The target was a carboxypeptidase inhibitor from Obtectomera.

Target sequence: MCSKNIVIVLCFIGLVKAYDDFKIIDSIQQEEPCTSRGGLCTIAADCPKDHLVEERGLCPSQRSRGVECCYGLSVKETRCEKRGGMCLPGKKPCGDVILFKEATDCPKDTKCCILVH

Starting minibinder sequence: NHAAEIKRLVKIYREQHEEILQLQKRFKRENRGGPFSAAQFAEVKEAKRELRELRHKIFRLILESN

Predicted starting complex, target first:
């Protein structure tokens, strides 16, 4: 009995958290010292391991928010198109590409297929 | 039907994606974490452009497949 209600609540909690994360990600301005070197200004804690640029201050106007330069996407970026994926019809298998179950932005009856994690 | 071509292109995509990361890590080491030169950035930027074009081709073929 509790397991069905818990799953429904967890699904709603996950969607609200994803929306908040995307709002934060979208609020970050890209700055030339970082972008001209091929990076993305990102909250440093959300930059994938080994992708954080060790030189700090490449996003100088946002350092108080913990923003630094990252060679990867935020680990909290789960929108399909932002990760280079495509929303395909649900019955069409991803085949040799990866089903990205974490995506929350694909329309009903579609699923996200991505090329890399 | 494009299944064999899609499989081949995805493998190339993943290899080139990894090569870009390794290139950035190499430039980071050579510069001791400092800024990239204009030539280094141009190389990364061009590689990313090529990867983006390959991604578009792969998904175009996937959409055209049965």
């Amino acid at each position: 009995m509790c397991s069905k209600n818990i799953v429904i609540v967890l699904c709603f909690i996950g969607l609200v958290k994803a929306y908040d994360d995307f709002k934060i990600i979208d609020s970050i301005q890209q700055e030339e010292p970082c972008t001209s070197r091929g990076g993305l200004c990102t909250i440093a804690a959300d930059c994938p391991k080994d992708h954080l640029v060790e030189e700090r201050g490449l996003c100088p106007s946002q350092r108080s928010r913990g923003v630094e330069c990252c060679y990867g996407l935020s680990v909290k970026e789960t929108r399909c198109e932002k990760r280079g994926g495509m929303c395909l019809p649900g019955k069409k298998p991803c085949g040799d590409v990866i089903l990205f179950k974490e995506a929350t932005d694909c329309p009903k009856d579609t699923k996200c297929c991505i090329l890399v994690h | 039907n494009h299944a064999a071509e899609i499989k081949r292109l995805v493998k190339i995509y993943r290899e080139q994606h990894e090569e870009i990361l390794q290139l950035q890590k190499r430039f980071k080491r050579e510069n001791r974490g400092g800024p990239f030169s204009a030539a280094q950035f141009a190389e990364v930027k061009e590689a990313k452009r090529e990867l983006r074009e390959l991604r578009h081709k792969i998904f175009r073929l996937i959409l055209e497949s049965n």

All structures and binding outcomes described here were predicted computationally, and none was measured.

The first mutant carried Y13W, and its predicted association with the target was less favorable than that of the starting binder, which remained the working design. On the binder's first helix, Y13 rested against target L115 and V116, and tryptophan did the same. Farther away, binder P35 gained a contact with target S36, while binder L21 lost its contact with target H51. The larger ring may have shifted how the helix sat on the target.

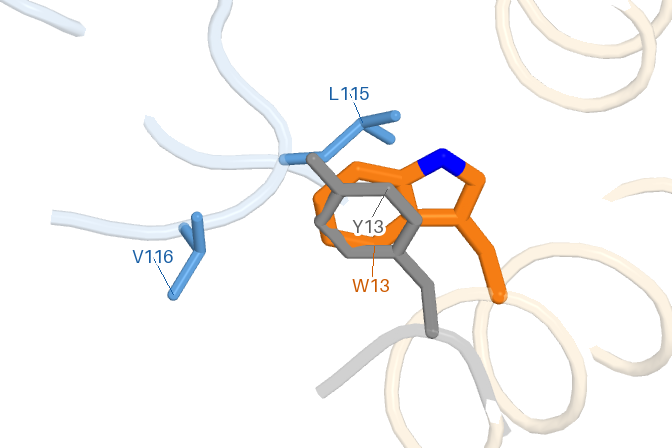
Y13W beside target L115 and V116, with the old side chain in gray, the new one in orange and target residues in blue. In every panel, a dashed line is a polar contact in that particular model; the text counts only contacts that most of the models share.

Predicted affinity for Y13F+G34M was essentially unaltered, and neither substitution was kept. Phenylalanine preserved the packing against target L115 and V116, suggesting that the tyrosine hydroxyl was dispensable, although Y13F was not tried alone. In the binder's loop, position 34 merely traded a faint contact with target E55 for one with target R37.

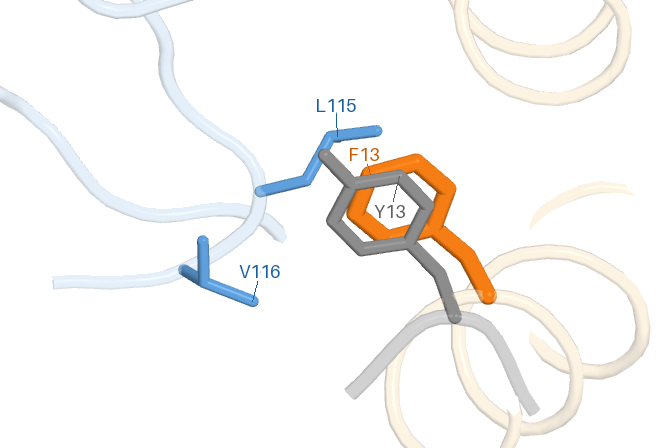
Y13F with target L115 and V116.

R14M probably left the binder holding the target far less tightly. From the first helix, R14 had donated hydrogen bonds to the backbone of target D96 and L115. Methionine has no side-chain donor and only grazed target L115 and V116, so the loss of those polar links was a likely cause.

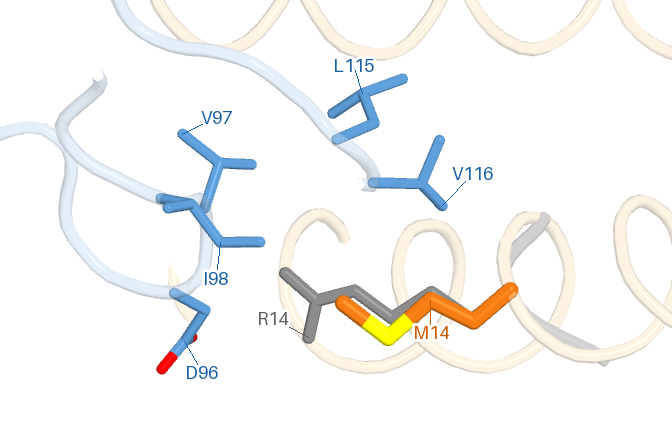
R14M among target D96, V97, I98, L115 and V116.

In the next mutant, F36V lowered predicted binding. The binder's loop residue F36 had lain against target R37 and Y71, whose flat side chains make good partners for an aromatic ring. Valine appeared too short to reach them and just brushed target S36.

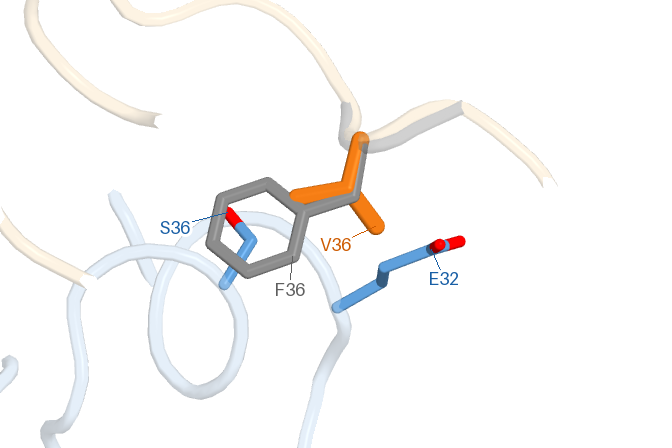
F36V near target E32 and S36, with the old binder superposed on the new pose.

With F59L, the modelled association was disfavored relative to the working design. F59, on the binder's second helix, had covered target G85, M86, C113 and L115, whereas leucine reached only G85 and M86. Binder I62 and L63 picked up contacts with target L88 and P89, respectively, but binder K7, L21 and S65 lost theirs with target D96, H51 and K92. This largely nonpolar patch seemed to need the breadth of a ring.

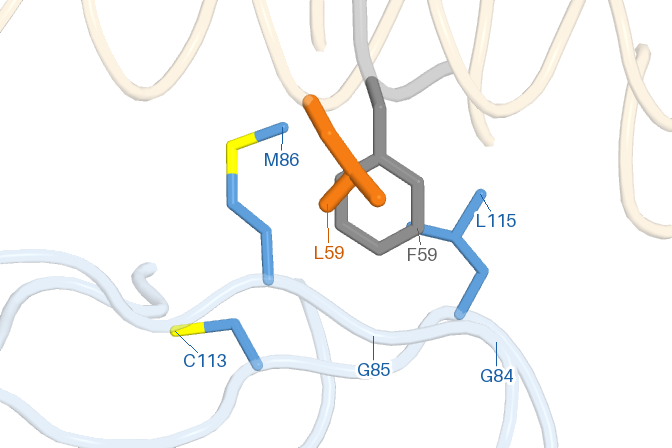
F59L with target G84, G85, M86, C113 and L115.

Computed affinity for Y13D was severely compromised. The mutant could not be placed reliably on the target, so the aspartate's contacts were unknown. Exchanging a ring for a short, charged side chain presumably removed the packing against target L115 and V116 and made the position costly to bury.

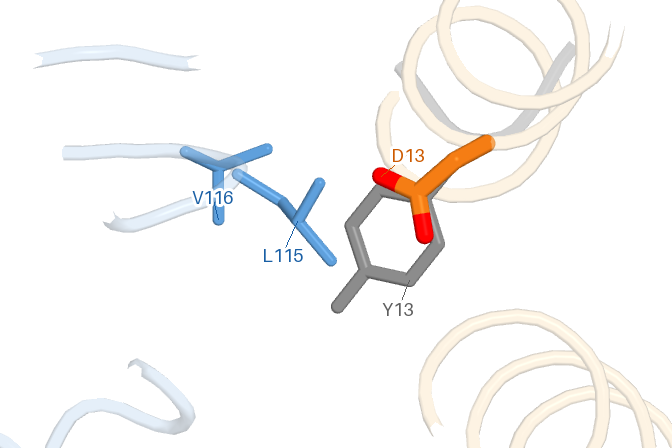
Y13D shown with target L115 and V116.

The I62Y mutant was expected to bind less tightly. On the second helix, I62 had nestled against target V97. Tyrosine instead met target L88, K92, P93 and C94 and formed hydrogen bonds with K92 and P93, while binder F59 gained a contact with target L88. However, neither position 62 nor binder V10 now touched target V97. The added contacts apparently did not make up for uncovering that hydrophobic side chain.

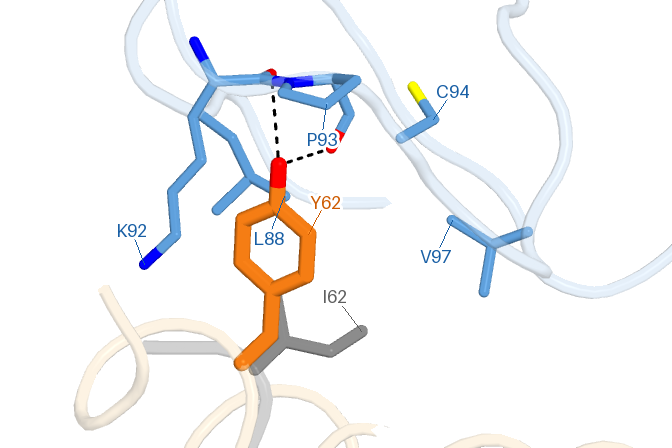
I62Y among target L88, K92, P93, C94 and V97.

Back on the first helix, R14L reduced modelled binding. Leucine leaned on target V116 but could not reproduce arginine's hydrogen bonds to the backbone of target D96 and L115, and binder V10 came away from target V97. The packing against V116 may explain why the penalty was milder than with methionine.

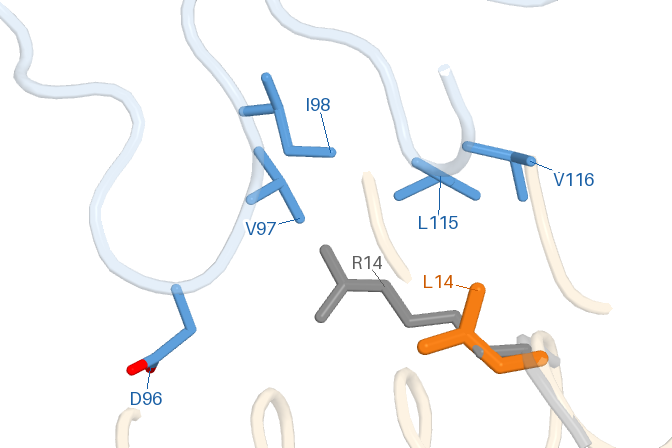
R14L with target D96, V97, I98, L115 and V116.

For the binder carrying N1S, predicted association was favored over the working design. Neither asparagine nor serine made a lasting contact with the target from the binder's N terminus, so the contacts did not explain the gain. The N1S mutant became the working design.

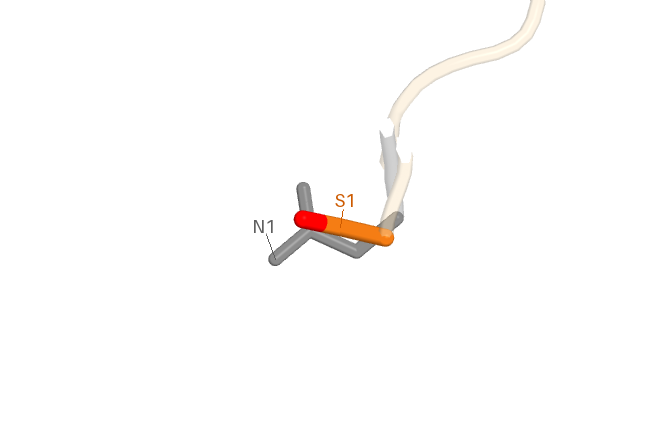
N1S, with the old binder superposed on the new pose and no target residue near enough to draw.

Expected affinity fell with S65W. Near the end of the second helix, the backbone of S65 had formed a hydrogen bond with target K92, whereas tryptophan found no stable partner on the target. Because that bond came from the binder's main chain, the bulky side chain probably disrupted it indirectly, perhaps by displacing the helix end.

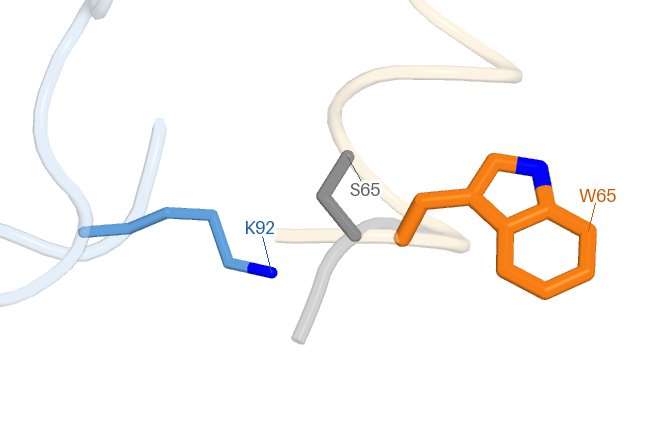
S65W with target K92.

K7R probably left the binder attached about as tightly as before. On the first helix, lysine had touched target D96, and arginine kept that contact while adding a salt bridge. Binder R14 also gained packing against target V116, as did binder K28 against target Y71. The new charge pair may have been worth little in competition with water, and the substitution was not retained.

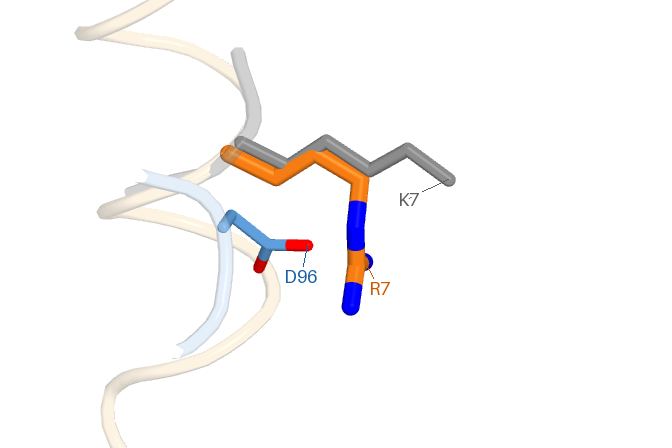
K7R beside target D96.

R14Y sharply lowered predicted binding. In the working design, R14 formed a hydrogen bond to the backbone of target L115. Tyrosine also made this bond and lay against target L115 and V116, but binder Y13 lost target V116, and binder L21 lost target H51 and Y71. A hydrogen bond alone thus seemed insufficient. Together with the methionine and leucine mutants, this suggested that the site suited arginine's combination of a slender, flexible chain and a charged, hydrogen-bonding tip.

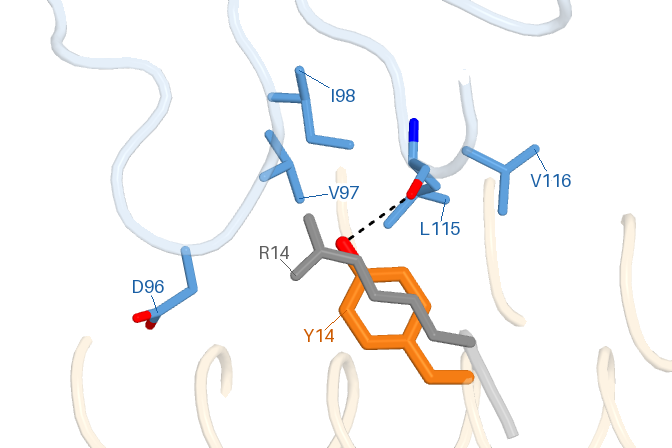
R14Y among target D96, V97, I98, L115 and V116.

With K28E, the computed association was more favorable than that of the working design. On the first helix, K28 had formed salt bridges with target E54 and E55. Glutamate instead made hydrogen bonds to their backbone and to target Y71, and packed against E54 despite the nearby like charge. Elsewhere, new hydrogen bonds joined binder Q24 to the backbone of target R37, the backbone of binder G34 to R37, and binder K48 to the backbone of target G38. A main-chain bond between binder F36 and target S36 was lost. A carboxylate can accept hydrogen bonds from backbone amides, which lysine cannot, and the rearranged network plausibly outweighed the repulsion. K28E joined N1S in the working design.

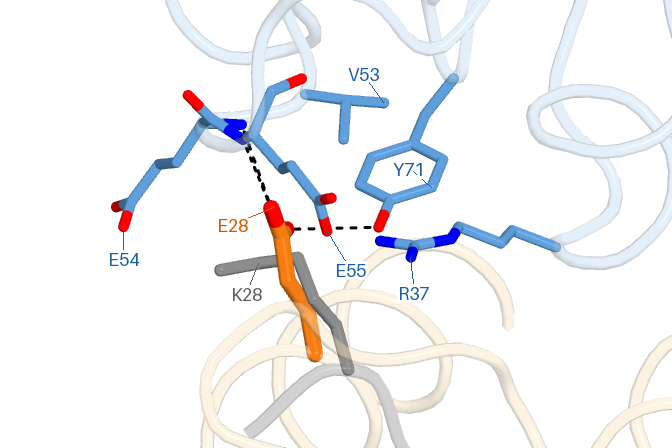
K28E with target R37, V53, E54, E55 and Y71.

Modelled affinity for L21F+K45Q was about unchanged, and the pair was not adopted. At position 21 on the first helix, phenylalanine lay against target H51 and Y71, as leucine had. On the second helix, K45 had made no lasting target contact, and glutamine only skimmed target G38. Binder K25 and E28 lost their hydrogen bonds to the backbone of target D50 and E55, respectively.

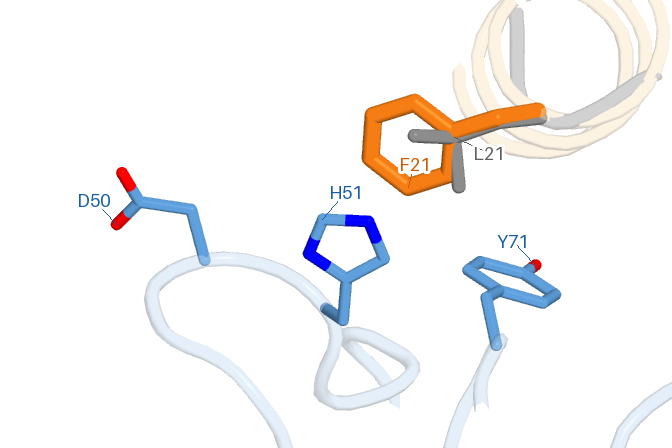
L21F, from the L21F+K45Q mutant, with target D50, H51 and Y71.

The L21F+H56K mutant was predicted to bind about as tightly as the working design, which stayed in place. Position 21 kept the same partners, and position 56 on the second helix did not engage the target steadily with either side chain. Binder R55 gained hydrogen bonds to the backbone of target G84 and G85. These may have balanced the loss of bonds from binder K25 to target D50 and from binder E28 to target E55 and Y71.

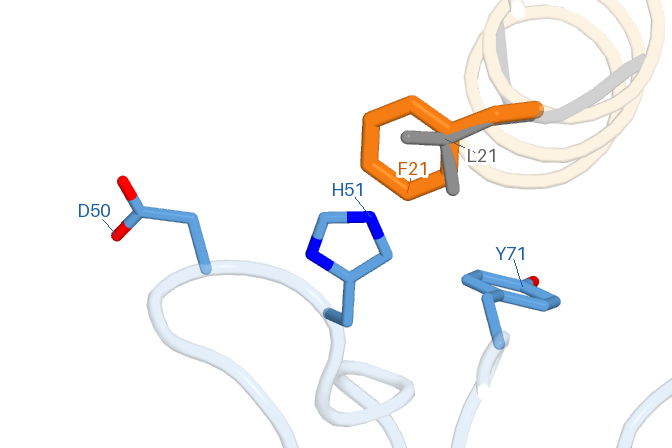
L21F, from the L21F+H56K mutant, with target D50, H51 and Y71.

On its own, L21F kept computed binding steady and was not carried forward. The ring again took over leucine's contacts with target H51 and Y71, while binder K25 lost its bond to target D50 and binder E28 its bonds to target E55 and Y71. Any benefit from the larger surface may have been offset by the disturbance to these polar neighbors.

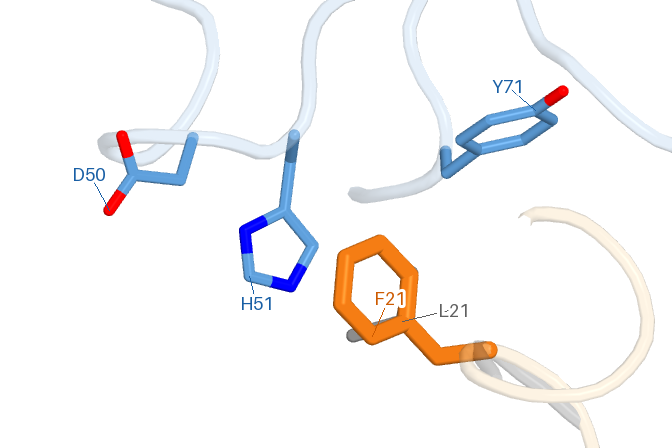
L21F alone, beside target D50, H51 and Y71.

For the binder carrying L21F+R52E, predicted association was on par with the working design, and neither substitution was kept. Phenylalanine still met target H51 and Y71, and the bonds from binder K25 and E28 to the backbone of target D50 and E55 were again absent. Position 52 on the second helix had no persistent target contact before or after, which probably explained why reversing its charge was tolerated.

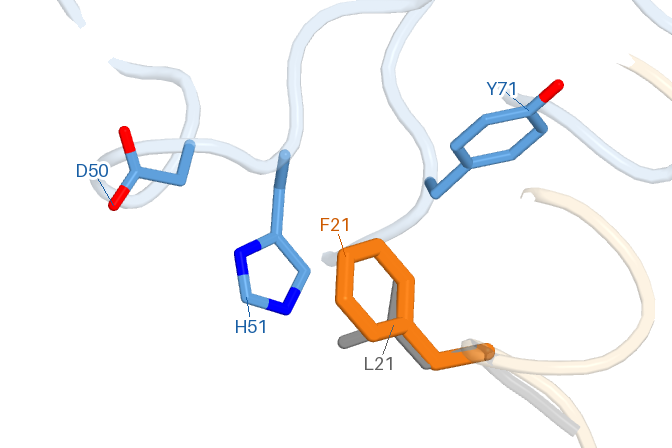
L21F, from the L21F+R52E mutant, with target D50, H51 and Y71.

Predicted affinity improved with K45Q+L63V, and both substitutions entered the working design. Glutamine lightly touched target G38, where lysine had had no regular partner. Farther along the second helix, L63 had packed against target M86 and L88, which the shorter valine scarcely reached. Binder K25 also lost its packing against target Y71. These contacts did not account for the gain, and neither substitution was tried alone, so the credit belonged to the pair.

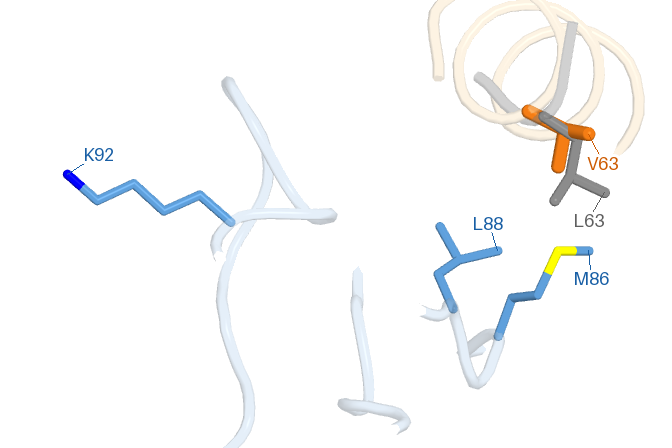
L63V with target M86, L88 and K92.

The best design overall carried N1S+K28E+K45Q+L63V. It was predicted to bind far better than the starting binder, and its interface was modelled with confidence.

Final sequence: SHAAEIKRLVKIYREQHEEILQLQKRFERENRGGPFSAAQFAEVQEAKRELRELRHKIFRLIVESN

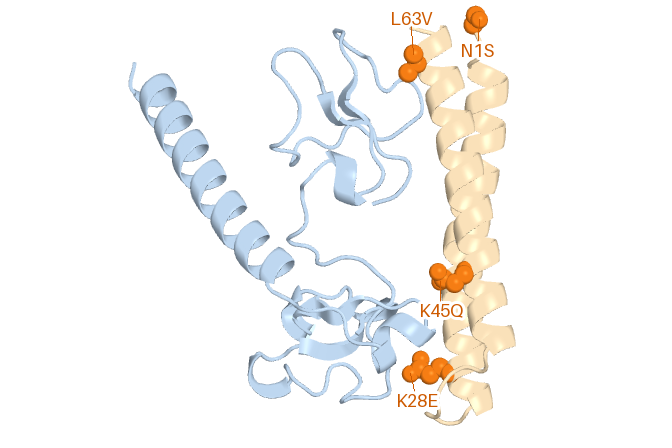
The whole final complex, with the target in pale blue, the binder in pale orange and the side chains that differ from the start as orange spheres.

Overall, the predictions favored a binder that covered the target's hydrophobic surface around M86, V97, C113, L115 and V116. On the binder, this called for tyrosine or probably phenylalanine at position 13, phenylalanine at 59 and a compact aliphatic isoleucine at 62, with H17, R55 and I58 packing alongside. Arginine at binder position 14, bonded to the backbone of target L115, was preferred to every replacement tried.

Around target R37, H51, E54 and Y71, the predictions favored an aromatic ring at binder position 36, either leucine or phenylalanine at 21, and polar side chains able to reach the target's backbone. Glutamate was preferred to lysine at binder position 28 despite the acidic target residues nearby, and binder Q24, K25 and K48 supplied further bonds to the target's main chain. The binder changes to avoid were aspartate at 13, loss of arginine at 14, smaller aliphatic residues at 36 or 59, and oversized rings, namely tryptophan at 13 or 65 and tyrosine at 62.